Q: The target is a cytosolic fatty-acid binding proteins domain-containing protein from Spirurina.

Target sequence: MLIRFIIITIALNAFLDKVGVGSATPVTSTKTLPEEFLGTFKLERSENFDKYLEVKGYGLFMRQIIKMISVTKIFRKADSQKPNHYDMENLTSRKNTLFADWALGEEFVAEALDSVQHKITFDLKESGNVLTETHIKVDDPTDIETYQYSRDGDYLIMKTVYKGVPTNRYYKKQ

Starting minibinder: ESQFDKVRDLLPRYPASEQTRLLRRFLRFIYEDGDQKGDDNSNVDVDIVRRVNPDDPNDVTRYVIVTRRQ

Predicted complex (target, then binder):
């Protein structure tokens, strides 16, 4: 028996919600992303990621699928060449994202890996050695998650906690 | 190896009665345009359509049609 796969994708643009219309006055950042966070980082391994996915609401089958997704993160100086502005890419076997022309401490809106619009802020902790990435879903502002990045040797280590369940993901610099 | 290859190898480990549902869940995950963790809130419809060649009844083709509403 011959199986043929025909994939028909009909893309209808969702209308944009005007949540957060009273946005603050634009602020030019003077913060600089430490050079150690710039580069290409490929996911090599994870800790406690299955339990994290379980509390995120994924069933056993989907947890197996998600754990097989390849991920590469790229942090670079912005293609715009604006000082203290950066681009960040997530390249995965499922979906790619580009967060363009952001500055530390300045919120922006973009489509994240879940295909949903997020309010996103990159910033540095006071120590200067931990980069935070905070996501707030535009359509569900109570859904807030912060990823923490640090460097250890050749690794970029991403840490997050969801509903009390921590996970670490280790990205090796390329 | 594509995610489709990995699902092809994984699905047979599940009961046959579940395999179509799990395949639909995977295809919605791949083509979904939203944060959807359950089957009932998807903007993606998956249909499996069976076609028999009118000139050869032993030549049966199955098509997977994925429709994503935006």
């Amino acid at each position: 028996m011959l199986i043929r796969f025909i994939i028909i994708t009909i893309a209808l643009n969702a209308f944009l919600d005007k949540v957060g219309v009273g946005s603050a006055t634009p602020v030019t950042s003077t913060k600089t992303l430490p050079e150690e966070f710039l580069g290409t980082f490929k996911l090599e391994r994870s800790e406690n990621f299955d339990k994290y996915l379980e509390v995120k609401g994924y069933g056993l089958f989907m947890r197996q699928i998600i754990k097989m997704i390849s991920v590469t993160k790229i942090f670079r100086k912005a293609d715009s060449q604006k000082p203290n502005h950066y681009d960040m890419e997530n390249l995965t076997s499922r979906k790619n994202t580009l967060f363009a022309d952001w500055a530390l401490g300045e919120e922006f809106v973009a489509e994240a890996l879940d295909s949903v619009q997020h309010k996103i802020t990159f910033d540095l902790k006071e120590s200067g050695n931990v980069l935070t990435e905070t996501h707030i879903k535009v359509d569900d502002p109570t859904d807030i998650e912060t990823y923490q990045y640090s460097r250890d040797g050749d690794y970029l280590i991403m840490k997050t906690v969801y509903k009390g369940v921590p996970t670490n993901r280790y990205y090796k610099k390329q | 190896e594509s995610q489709f290859d990995k699902v092809r190898d994984l699905l047979p480990r599940y009961p046959a009665s579940e395999q179509t549902r799990l395949l639909r869940r995977f295809l919605r995950f791949i083509y979904e345009d939203g944060d959807q963790k359950g089957d009932d809130n998807s903007n993606v419809d998956v249909d499996i359509v069976r076609r028999v060649n009118p000139d050869d009844p032993n030549d049966v083709t199955r098509y997977v049609i994925v429709t994503r509403r935006q």

A: All the structures and binding changes here are predictions, not measurements.

Q: The first trial is V66Y, in the binder's second strand. Should I prioritize it when choosing which binders to make?

A: There is no particular reason to; predicted binding is about unchanged. Neither valine nor the larger tyrosine gives a reliable placement on the target, so there are no contacts to compare. The starting design stays.

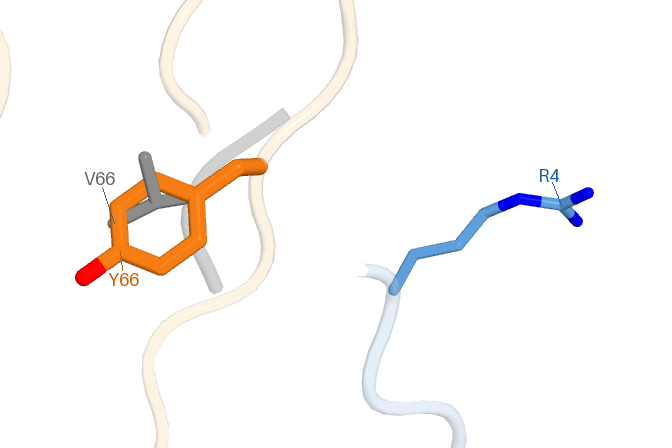
V66Y is shown with the old side chain in gray, the new one in orange and target R4 in blue. Here and below, any dashes link polar atoms that lie close in one sampled model; some don't hold up in repeat predictions, and the text doesn't count them.

Q: Where does L22I, in the binder's second helix, stand relative to the starting design?

A: Behind it in predicted binding, so leucine stays. Neither version has a dependable pose, so contacts cannot explain the drop. Isoleucine branches close to the backbone and may suit a helix less well.

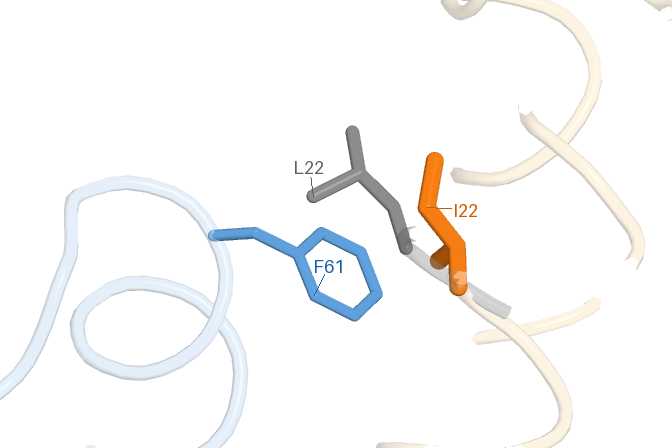
L22I is shown with target F61.

Q: With R68K in its second strand, does the binder still hold onto the target as well as before?

A: Yes, about as well, by prediction. The arginine version cannot be placed reliably, and the lysine only grazes target I8. The swap preserves the positive charge and is not kept.

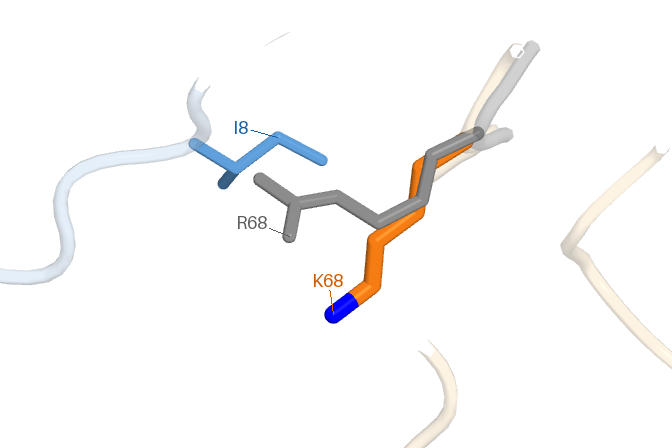
R68K is shown with target I8.

Q: Any binding benefit from P12A, in the binder's first helix?

A: Yes, a predicted benefit, making this the best design so far. The previously uncertain binder now has a defined pose, although the alanine makes no lasting target contact. Proline lacks the backbone NH used in helical hydrogen bonds, so alanine may help by steadying the helix.

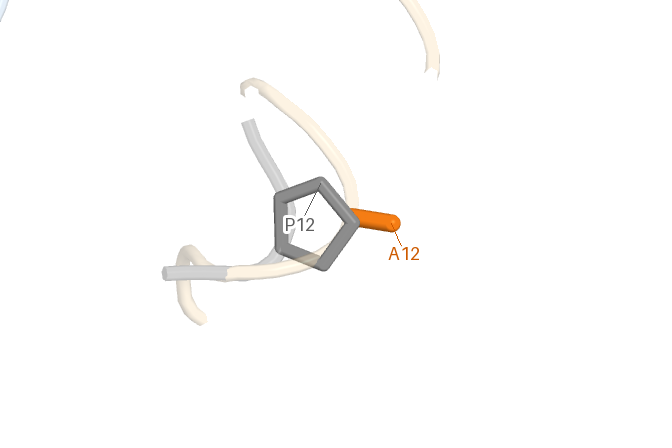
P12A is shown with no target residue near enough to draw.

Q: With V7Y in the same helix, would the variant bind the target better or worse than the best design so far?

A: Worse, the prediction says, so valine stays. It rests against target I65, whereas the tyrosine variant has no trustworthy placement. A large ring with a polar tip may not fit where a compact hydrophobic side chain does.

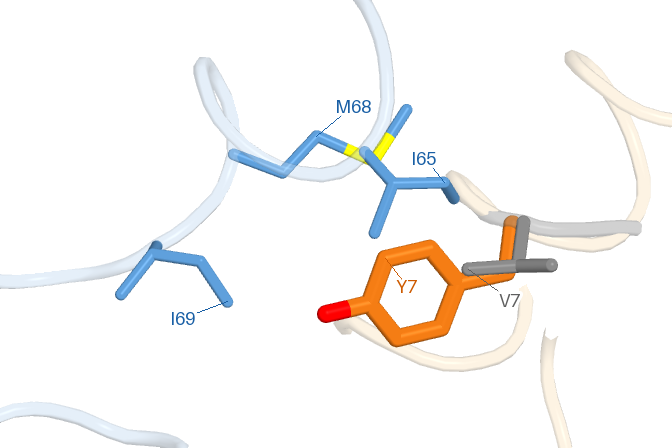
V7Y is overlaid on the earlier pose, with target I65, M68 and I69.

Q: Should I prioritize R25M, in the binder's second helix?

A: Not particularly; expected binding is about the same. The pose shifts, but both side chains lie against target M62. That contact may need only a long, flexible side chain, charged or not. Arginine stays.

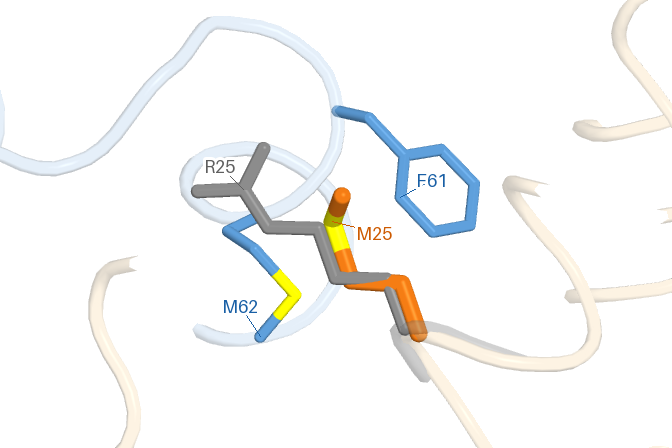
R25M is shown with target F61 and M62.

Q: Where does I30N with Y31H, both in that helix, stand against the best design so far?

A: Behind it in predicted binding, and neither swap is kept. Beforehand, binder I30 leans on target R94 and binder Y31 has no persistent contact; afterward, the whole placement is uncertain. Short, polar asparagine may cover the arginine's carbon chain poorly, but the histidine could also be responsible.

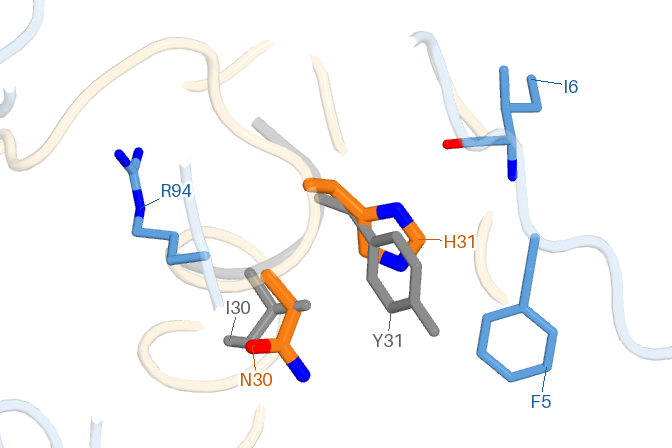
I30N and Y31H are overlaid on the earlier pose, with target F5, I6 and R94.

Q: Does the binder hold on as well with L10F in its first helix?

A: No, it is predicted to hold on far less well. Leucine nestles among target F61, Q64, I65 and M68, a mostly hydrophobic helical patch, and with phenylalanine no convincing pose remains. Both are hydrophobic, so the likely problem is the ring's size and rigid shape. Leucine stays.

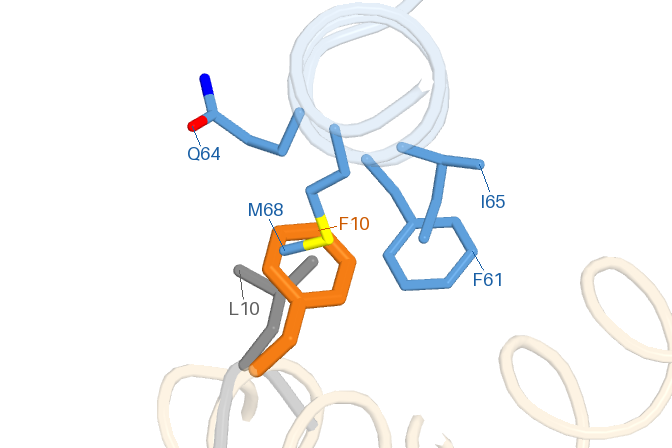
L10F is overlaid on the earlier pose, with target F61, Q64, I65 and M68.

Q: Any binding benefit from I30M, in the binder's second helix?

A: Yes, a computed benefit, and it joins P12A in the best design so far. Methionine lies against target R94, as isoleucine does, but the pose shifts. Its longer, unbranched side chain may follow the arginine's nonpolar stem more comfortably.

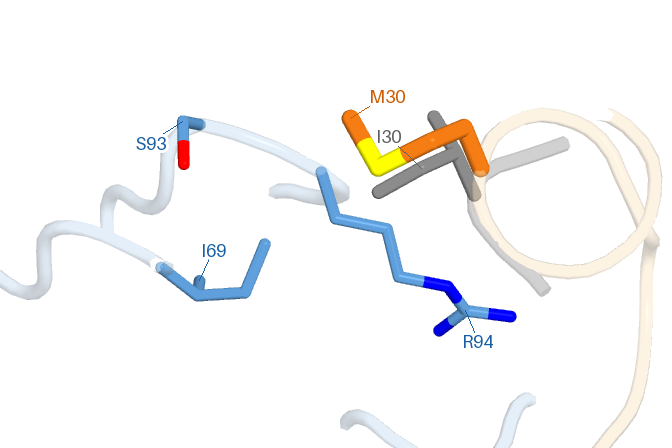
I30M is shown with target I69, S93 and R94.

Q: Would the binder do better or worse with Q3I in its first helix and E32G in a loop?

A: Better in predicted binding, and both are carried forward. Binder position 3 trades a hydrogen bond to target S93 for packing against target M68 and S93, while position 32 keeps its backbone hydrogen bond to target R94. Elsewhere, binder R25 now meets target F61, binder D33 meets target S115, and binder G34 forms a hydrogen bond between its backbone and that of target D114.

Isoleucine plausibly suits the hydrophobic methionine, and glycine may let the loop settle closer, but neither swap can be credited alone.

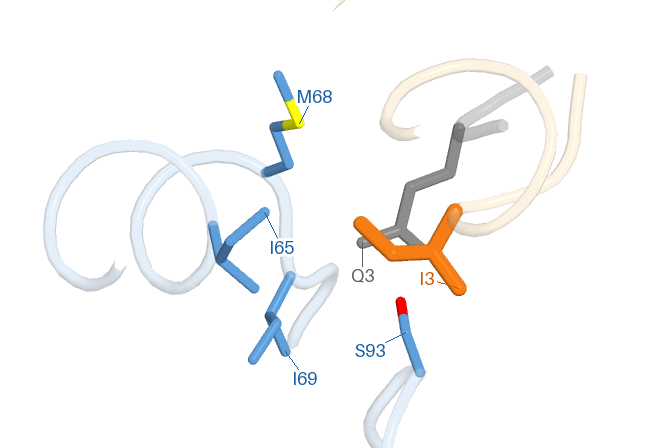
Q3I is shown with target I65, M68, I69 and S93.

Q: Does N58Y, in a binder loop, deserve priority?

A: Not especially; modelled binding is about unchanged, so asparagine stays. Either residue only brushes target M1 and L2, so the ring finds little to rest on. A backbone hydrogen bond between binder R68 and target I10 disappears without evident cost.

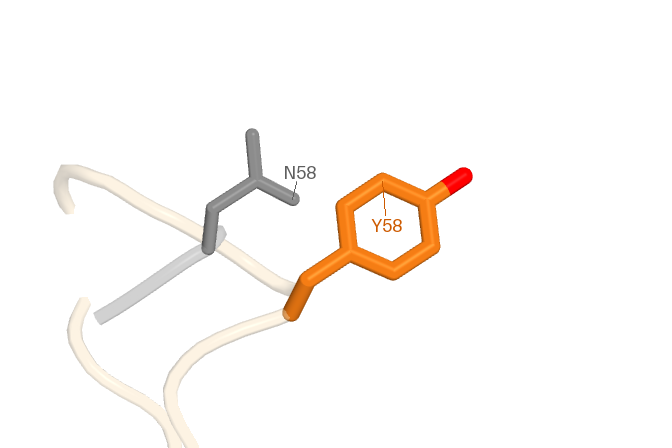
N58Y is shown with no target residue near enough to draw.

Q: Where does D59R with V66Y, both in the binder's second strand, stand against the best design so far?

A: About level in predicted binding, and neither is kept. Binder D59's salt bridge to target R4 goes, as expected from reversing its charge, and position 66 loses its backbone hydrogen bonds to target I8 and I10. The pose shifts, also separating binder D33, G34 and Y63 from target S115, D114 and I6, respectively. These losses do not explain the level result.

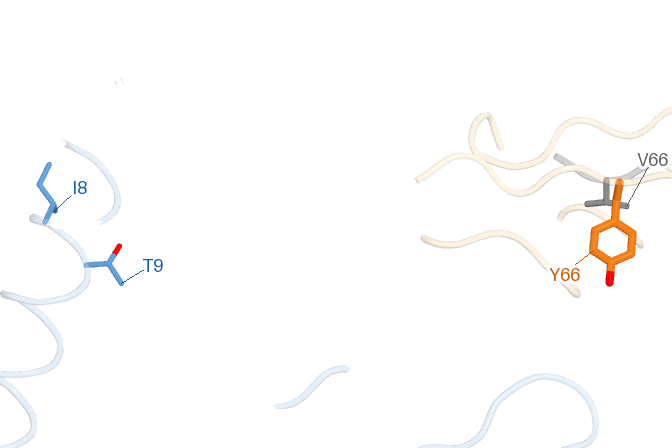
V66Y is shown with target I8 and T9.

Q: Does the binder still hold on as well with R62F in that strand?

A: Yes, and even better by prediction, so the swap is kept. Arginine touches target I3 and pairs with the backbone of target R4. Phenylalanine does both, adding packing against target F5 and backbone pairing with target I6. Binder R8 also gains packing against target I3 and a hydrogen bond to its backbone, while binder L11 reaches target F5. An aromatic ring probably suits this hydrophobic face of the target strand better than a charged group.

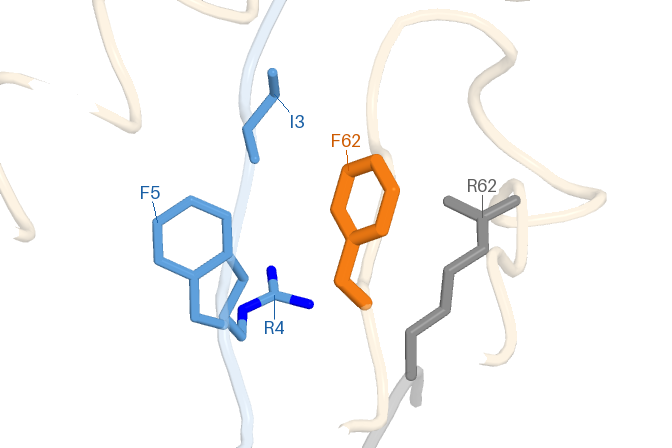
R62F is shown with target I3, R4 and F5.

Q: Any binding benefit from R68Y, further along the binder strand?

A: No predicted benefit and no harm, so arginine stays. Both residues form backbone hydrogen bonds with target I10 and L12, and tyrosine adds packing against target I10 and A11. With lysine also neutral earlier, side-chain identity seems to matter little here.

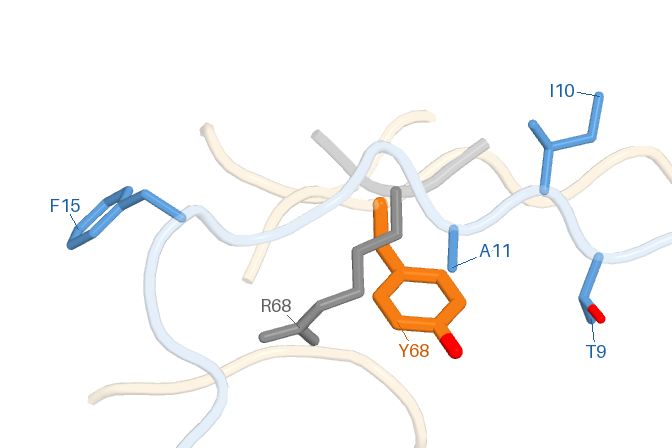
R68Y is shown with target T9, I10, A11 and F15.

Q: Would N58Q in the binder loop, together with V66K in the strand, bind better or worse than the best design so far?

A: Worse, as computed, and both are dropped. Glutamine keeps asparagine's backbone pairing with target L2. Lysine keeps valine's pairing with target I8 and I10 and its contact with target T9, to which it adds a hydrogen bond. Binder T67 gains contact with target I10, but binder Y31 leaves target T9, and binder D35 loses its backbone hydrogen bond to target Y58.

A charge may sit poorly beside this largely hydrophobic strand, although the two swaps' effects cannot be separated.

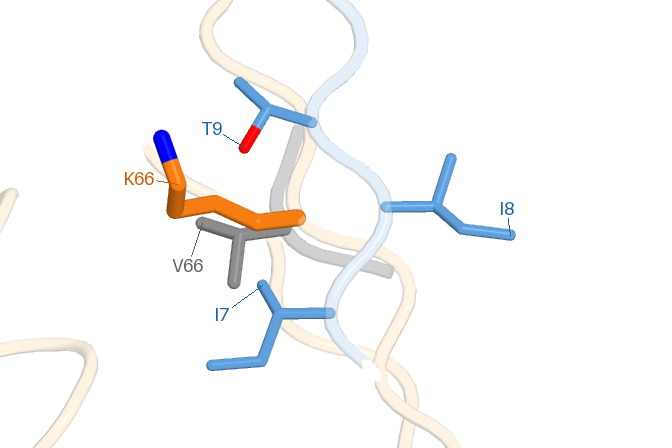
V66K is shown with target I7, I8 and T9.

Q: Should I prioritize T67V, in the same binder strand?

A: There is no real reason to; predicted binding is about the same. Replacing the hydroxyl with a methyl keeps the contact with target L12 and adds one with target I10, while binder R8 loses its hydrogen bond to the backbone of target I3. These changes may offset each other. Threonine stays.

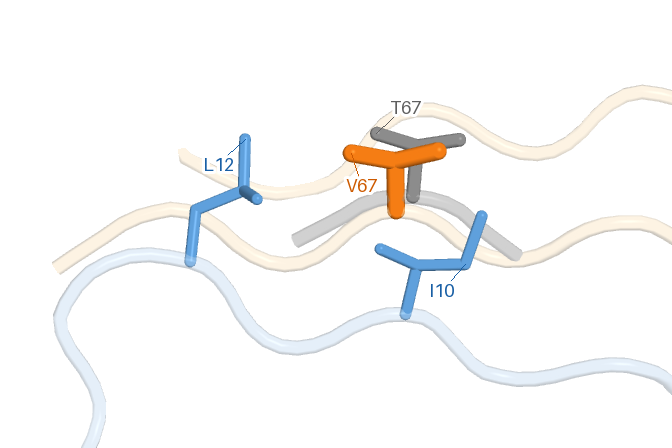
T67V is shown with target I10 and L12.

Q: Where does Q70R, at the binder's C-terminus, stand?

A: About level with the best design so far in expected binding, so glutamine stays. It rests on target N13, whereas arginine only skims target L12 and N13. Binder R8 again loses its hydrogen bond to target I3. The terminal side chain may contribute little.

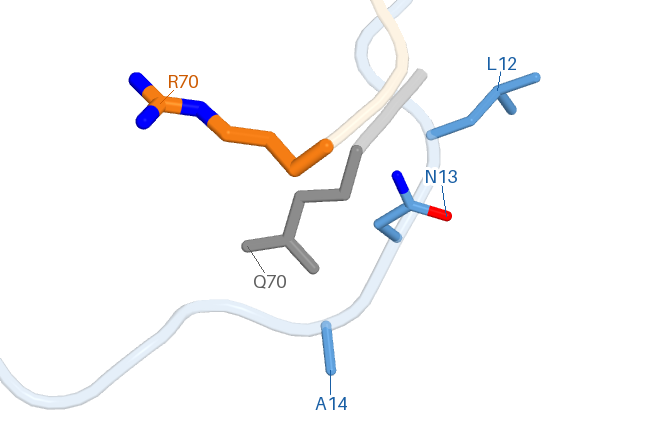
Q70R is shown with target L12, N13 and A14.

Q: Does the binder hold on as well with Q36G, in the loop after its second helix?

A: Yes, and it is predicted to hold on better, so glycine is kept. Glutamine only grazes target R94, and glycine comes just within reach of target Y58 and M62. Binder F29 and K37 lose packing against target I66 and K56, respectively. The contacts do not explain the gain, though glycine may allow a more comfortable turn.

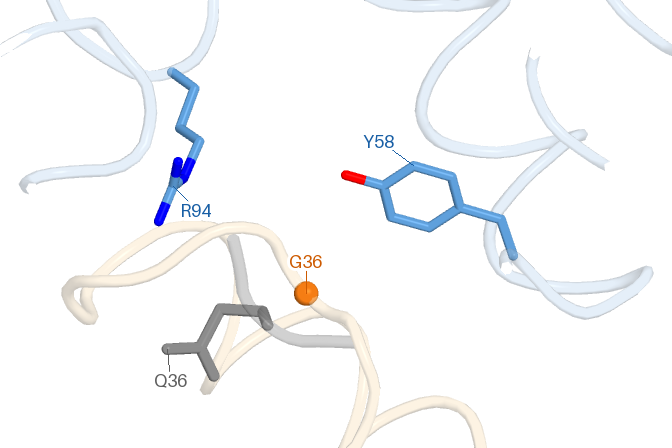
Q36G is shown with target Y58 and R94.

Q: Which design ranks best overall?

A: The one carrying Q3I, P12A, I30M, E32G, Q36G and R62F. Its predicted binding is far better than the starting design's, and its interface is modelled with confidence.

Its sequence: ESIFDKVRDLLARYPASEQTRLLRRFLRFMYGDGDGKGDDNSNVDVDIVRRVNPDDPNDVTFYVIVTRRQ

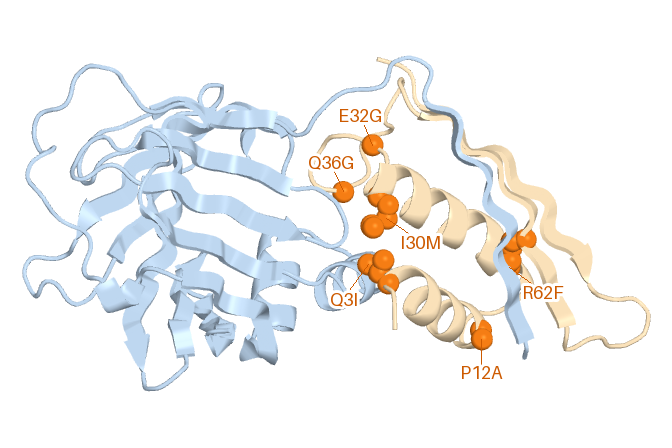
The whole complex is shown with the target in pale blue, the binder in pale orange and side chains that differ from the start as orange spheres.

Q: What does this target want from a binder?

A: The predictions favor well-fitted hydrophobic side chains against the helical patch around target F61, I65 and M68. Binder I3, V7 and L10 supply aliphatic packing, joined by L22 and the rings of F26 and F29 from the second helix.

They also favor a binder strand whose backbone, through V60, F62, V64, V66 and R68, pairs with target L2 through L12. Phenylalanine at binder position 62 covers target I3 and F5, while extra packing at binder positions 67 and 68 brings no clear gain.

Around target R94, D114 and S115, the favored design offers methionine at position 30 and a glycine-rich loop that hydrogen-bonds largely through its backbone. Glycine at binder position 36 helps as a single swap; at 32 it is supported only together with Q3I.

The predictions argue against aromatic rings at binder positions 7 and especially 10, proline at 12 and isoleucine at 22, as well as the pairs I30N with Y31H and N58Q with V66K.